# A nanobody against an HPr domain-containing protein

A leucine on one of the target's helices sat in the middle of this site, with nanobody side chains from CDR1, CDR3 and the framework gathered around it. The target was an HPr domain-containing protein from Eubacteriales.

Here is the target sequence: MSEMMIKFQNPEEVLDFVNKVAKYPFNMDMKRGRFVVDAKSILGIMNLGFNNPIELKIYDEDCEELKQEISKYAAA

And here is the starting nanobody: EVQLVESGGGLVQPGRSLTLSCAASGFTLAGNSKGWYRQAPGKQRELVAAIVGGYTVYADSVKGRFTISRDNAKNSIYLQMNSLRPEDTALYYCAADRAGDRGDYWGQGTQVTVSS

This is the structural model for those sequences.
């Protein structure tokens, strides 16, 4: 399992993010506080809100290509 | 038993309008994210419109032409599609977030065909 922090400014970034992660076969979750959503669900991710750090959990160890693709959404 | 049932699809000429309906049973749409997706042959499913909390989201290709709305008393959402184009031809799905569970609920889809 790999983790990274993600942040979205607007709904368009969520759409772009999901288009990229949906290409990968492994499961991914996003978590903010007590809420956990499927990282491949646009509707679910938008419930976590904007301009907040969100935990991305990637259930595969060989995910460097994915991490590069979504790096622009990485939060500090 | 959770069901999302779409209706209102059909064959229409370019420039015409259609209204799609989605009625939910077995769970409450109010308070949950919900919306419309579409899938054209050979293409990936894409979000068309959604209601998330207090705001709405539209795909760029439909902004200004499509309007999503809801009727919480009827546990339903709607998609008003104006100025239809051939590229809007697709199977349209209703979907809703499964609050607290993985995945979303999905309907069976309703076909919209825009052709001369």
């Amino acid at each position: 399992m790999s983790e990274m922090m993600i942040k979205f400014q607007n709904p368009e970034e969520v759409l772009d993010f999901v288009n990229k992660v949906a290409k990968y076969p492994f499961n991914m979750d996003m978590k903010r506080g007590r809420f956990v959503v499927d990282a491949k669900s646009i509707l679910g991710i938008m419930n976590l809100g904007f301009n907040n750090p969100i935990e991305l959990k990637i259930y595969d160890e060989d995910c460097e290509e994915l991490k590069q693709e979504i790096s622009k959404y990485a939060a500090a | 038993e959770v069901q999302l049932v779409e209706s209102g699809g059909g064959l229409v000429q370019p420039g015409r309008s259609l209204t799609l309906s989605c009625a939910a049973s077995g769970f409450t749409l109010a308070g949950n994210s919900k919306g419309w997706y579409r899938q054209a042959p050979g293409k990936q499913r894409e979000l068309v419109a959604a209601i998330v909390g207090g705001y709405t989201v539209y795909a760029d290709s439909v902004k200004g032409r499509f309007t999503i709305s809801r009727d919480n008393a009827k546990n339903s959402i709607y998609l008003q599609m104006n100025s239809l184009r051939p590229e809007d031809t697709a199977l349209y799905y209703c979907a809703a977030d499964r609050a607290g569970d993985r995945g979303d609920y999905w309907g069976q889809g309703t076909q919209v065909t825009v052709s001369s």

Every structure and every change in binding was computed, and none was measured. Residues are numbered sequentially along each chain, without an antibody numbering scheme.

That leucine was target Leu43, and against it lay the binder's Ser33, Tyr37 and Asp97. Ser33 and Asp97 also hydrogen-bonded to target Asn47, a helical turn away. Each design made one swap in the running best, which at first was the starting nanobody.

## Around the target's Leu43 helix

The S33G variant was predicted to bind about as strongly as the start, so serine stayed. Glycine gave up the packing on target Leu43 and the hydrogen bond to Asn47. Meanwhile, binder Gly100 and Arg102 gained backbone hydrogen bonds with target Val36, which may have offset the loss.

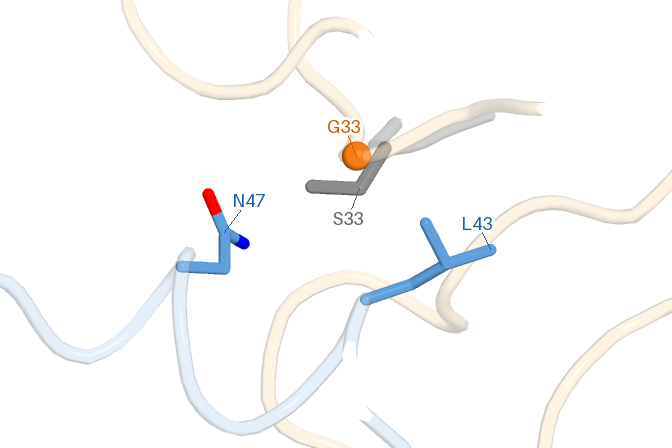
S33G beside target Leu43 and Asn47, with the old side chain gray, the new residue orange and the target's residues blue. These views use one predicted model apiece and draw its polar contacts as dashes; the text follows the consensus of the predictions, so the two can differ.

With Y55F, modelled engagement of the target persisted essentially unchanged, and the swap was set aside. Removing the hydroxyl cost this CDR2 residue its contact with target Phe50, and binder Leu47 and Val57 drew away from target Ile42 and Met46, respectively. Those contacts apparently carried little weight.

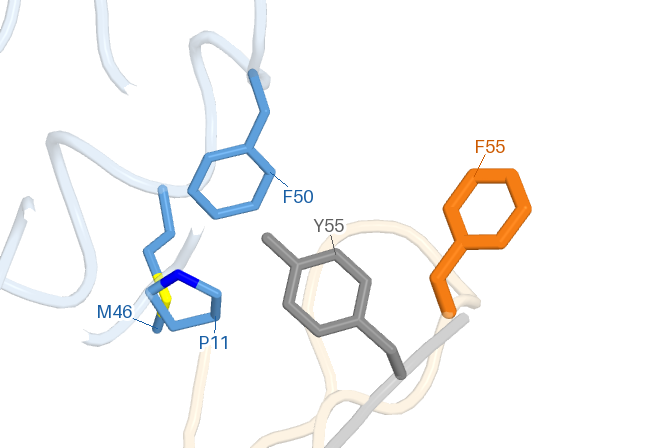
Y55F with target Pro11, Met46 and Phe50.

V52I, also in CDR2, left predicted affinity about where it was and was not kept. Isoleucine rested on target Met46 as valine had, so either branched hydrophobic side chain seemed to suit the methionine. Elsewhere, CDR3 gained contacts with target Asn27 and Asp38, while the framework lost its packing on target Ile42.

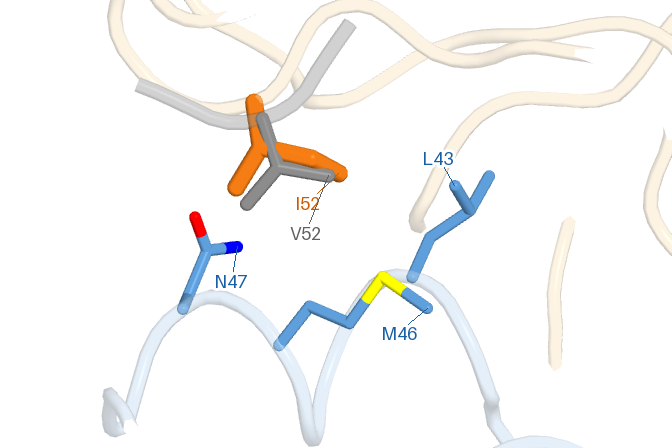
V52I with target Leu43, Met46 and Asn47.

A96R likely left complex formation unaffected, by the prediction, and alanine remained. Both residues only grazed target Leu43 from the base of CDR3, suggesting that the long, charged side chain stayed clear of the interface. A new hydrogen bond from the backbone of binder Gly103 to target Asp38 brought no evident benefit.

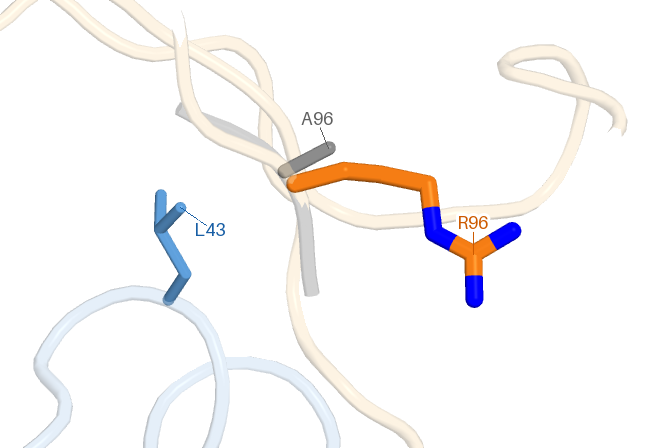
A96R with target Leu43.

The computed effect of S33L on binding was detrimental, and the swap was dropped. Serine had both touched target Leu43 and hydrogen-bonded to Asn47. With leucine, the binder could not be placed reliably, so we can only infer that a bulky side chain with no polar group fitted this spot poorly.

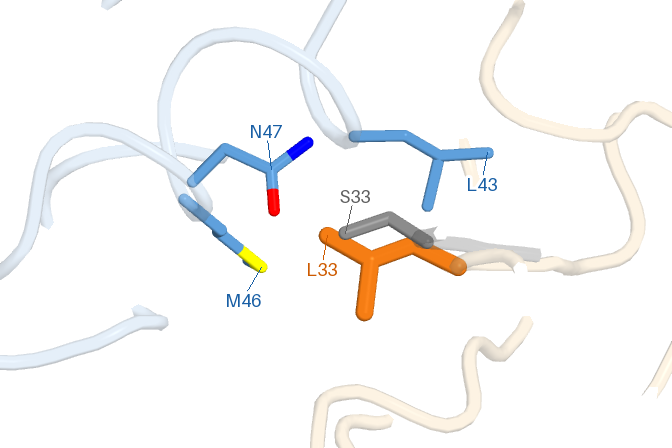
S33L with target Leu43, Met46 and Asn47.

Next door, the K34Y variant was expected to bind about as strongly as the running best, which stood. Neither lysine nor tyrosine did more than brush target Leu43. Binder Ser33 lost its hydrogen bond to target Asn47, another hint that this bond was dispensable in the starting design.

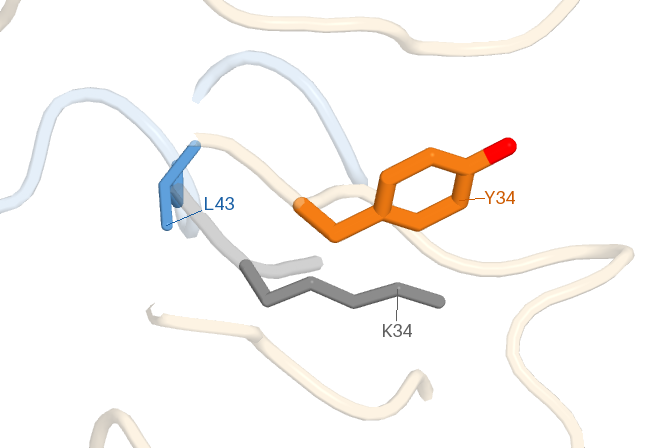
K34Y with target Leu43.

Predicted engagement by the S33N variant held steady, so serine was retained. Asparagine still packed against target Leu43, and it hydrogen-bonded to that residue's backbone in place of Asn47. Asparagine is not much smaller than leucine, so its polar amide may be why it was tolerated.

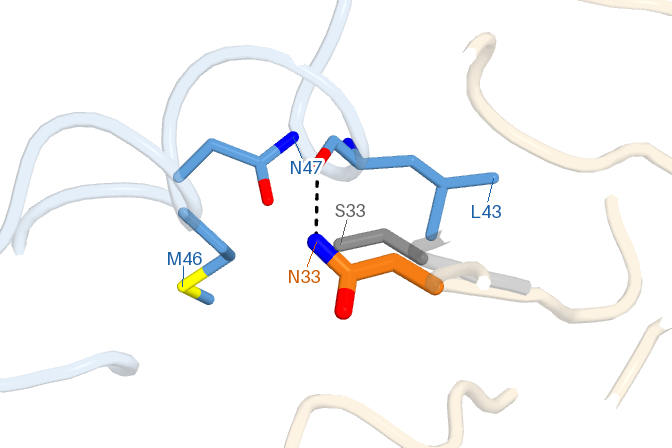
S33N with target Leu43, Met46 and Asn47.

G35F sharply weakened predicted affinity and was discarded. Binder Gly35 had been in only glancing contact with target Leu43, and phenylalanine left no trustworthy model of the complex. A plausible reading is that glycine left room that the target helix or the nanobody's own fold needed.

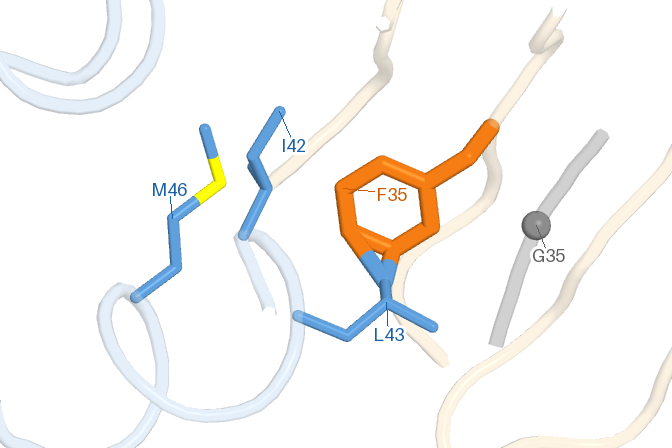
G35F with target Ile42, Leu43 and Met46.

## The target's phenylalanines

Y55I was predicted to leave complex formation much as it was, and tyrosine stayed. Isoleucine made no lasting contact where the ring had met target Phe50. Both replacements at this position had thus shed that contact at no clear cost.

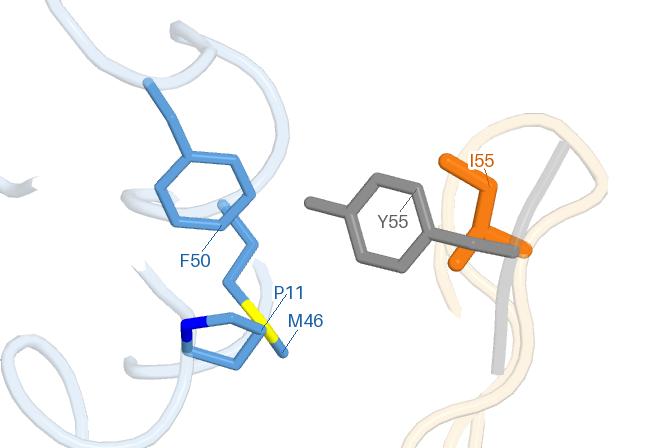
Y55I with target Pro11, Met46 and Phe50.

The modelled effect of A99I on binding was favorable, and this design became the running best. Alanine at this CDR3 position had no stable contact with the target, whereas isoleucine reached target Phe35 and Asn47. The larger hydrophobic side chain presumably buried surface, including part of the aromatic ring, that a methyl group could not cover.

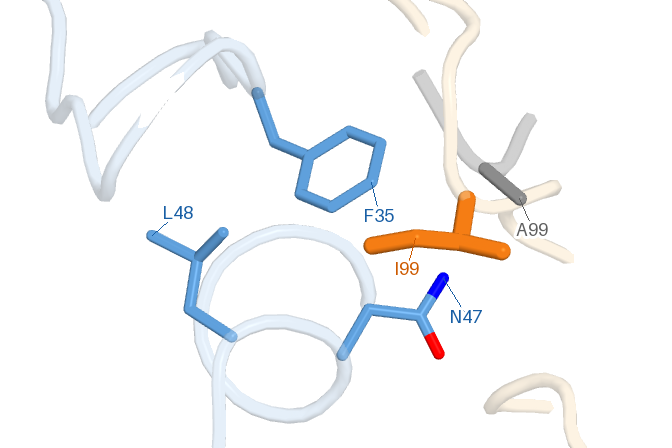
A99I with target Phe35, Asn47 and Leu48, the old binder laid onto the new pose.

## The partners of target Asn47

The S33K variant, built on A99I, was predicted to bind far less strongly and was rejected. In the running best, Ser33 lay against target Leu43 and hydrogen-bonded to its backbone and to Asn47. Lysine yielded no dependable binding arrangement, perhaps because it forced both length and charge into a snug space.

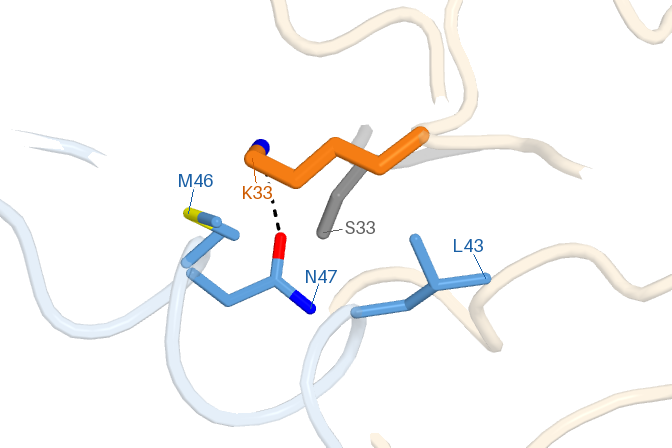
S33K with target Leu43, Met46 and Asn47.

With D97H, computed engagement of the target intensified, and the swap joined A99I in the running best. Histidine kept aspartate's packing on target Leu43, Gly44 and Asn47, along with its hydrogen bonding to Asn47. The new contacts appeared elsewhere: binder Asn32 hydrogen-bonded to target Asn47, and binder Arg102 to the backbones of target Met28 and Asp38. A largely neutral ring may have been easier to bury than a carboxylate, and may have helped the neighboring loops settle.

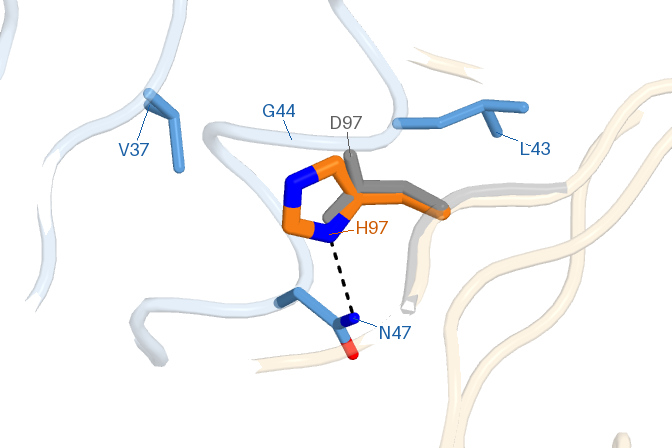
D97H with target Val37, Leu43, Gly44 and Asn47.

N32T weakened predicted affinity, so asparagine stayed. Its hydrogen bond to target Asn47 disappeared, and threonine found no steady partner. The bond between binder Ser33's backbone and target Asn47 went too. Threonine is polar, but its hydroxyl probably lacked the reach of the amide.

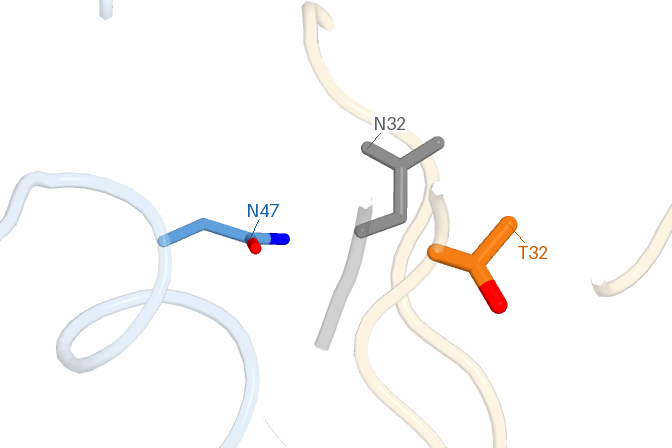
N32T with target Asn47.

## The base and tip of CDR3

A95M was predicted to disfavor complex formation strongly and was not carried forward. Methionine packed against target Leu43, which alanine had scarcely reached. However, binder Asn32 lost its hydrogen bond to target Asn47, and binder Ser33 lost bonds to target Leu43 and Asn47. The added bulk may have wedged the helix away from CDR1, buying packing at the expense of polar contacts.

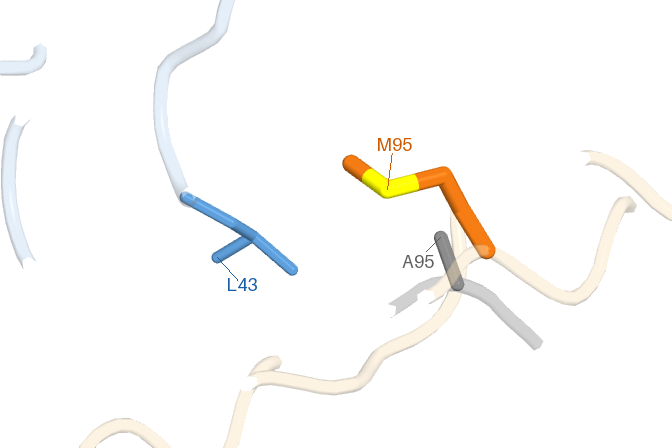
A95M with target Leu43.

The computed effect of D104P on binding was severely detrimental, and aspartate remained. It had hydrogen-bonded to target Ser41, which proline merely skimmed. Binder Arg102 also lost its salt bridge with target Asp38 and its bond to the backbone of target Met28. Proline both removes a polar side chain and restricts the backbone, and either could have unsettled the loop.

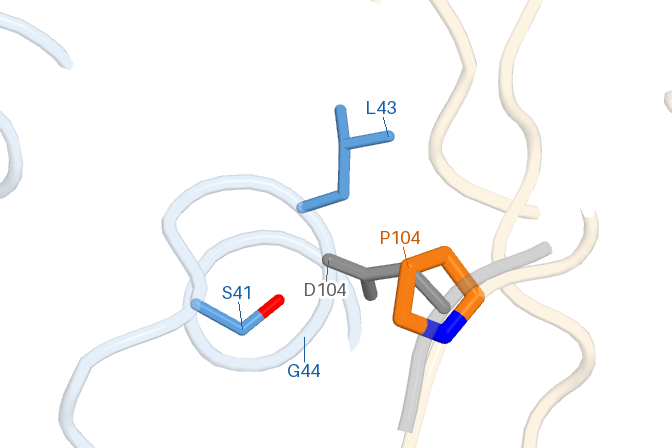
D104P with target Ser41, Leu43 and Gly44.

The G100I variant was predicted to bind more strongly and became the running best. Isoleucine, like glycine, hardly touched target Phe35, although binder His97 gained packing on target Val37. The residue's own contacts do not explain the gain; replacing a flexible glycine may have steadied CDR3.

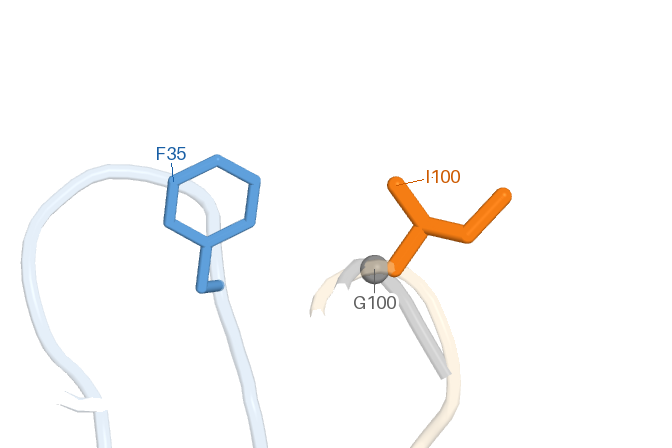
G100I with target Phe35.

## The interface as a whole

The best design overall was D97H/A99I/G100I, with all its swaps in CDR3. It was predicted to bind far better than the start, and its interface was modelled with confidence.

Here is its sequence: EVQLVESGGGLVQPGRSLTLSCAASGFTLAGNSKGWYRQAPGKQRELVAAIVGGYTVYADSVKGRFTISRDNAKNSIYLQMNSLRPEDTALYYCAAHRIIDRGDYWGQGTQVTVSS

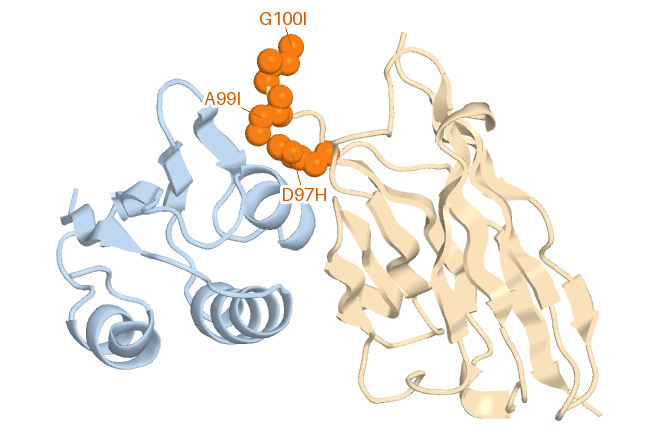
The whole D97H/A99I/G100I complex, with the target pale blue, the binder pale orange and the side chains that differ from the start as orange spheres.

So what did this target want from a binder? Around target Leu43 and Asn47, the predictions favored close packing combined with hydrogen bonding: an amide at binder position 32, a small or modest polar residue at 33, and histidine over aspartate at 97. They favored isoleucine at 99, which ended up against target Phe35, Asn47 and Leu48, and also at 100, where the benefit seemed indirect.

Further along CDR3, the preferred design kept Asp104 bonded to target Ser41. Binder Arg102, never itself swapped, formed salt bridges with target Asp29 and Asp38. The framework and CDR2 supplied hydrophobic cover for target Leu15, Ile42, Leu43 and Met46, though the swaps tried at binder positions 52 and 55 made little difference.

The predictions argued against shortening the reach of binder Asn32, against proline at 104, and against crowding the target's Leu43 helix with leucine or lysine at 33, phenylalanine at 35 or methionine at 95. They favored keeping those last three positions small and adding hydrophobic bulk out at the tip of CDR3.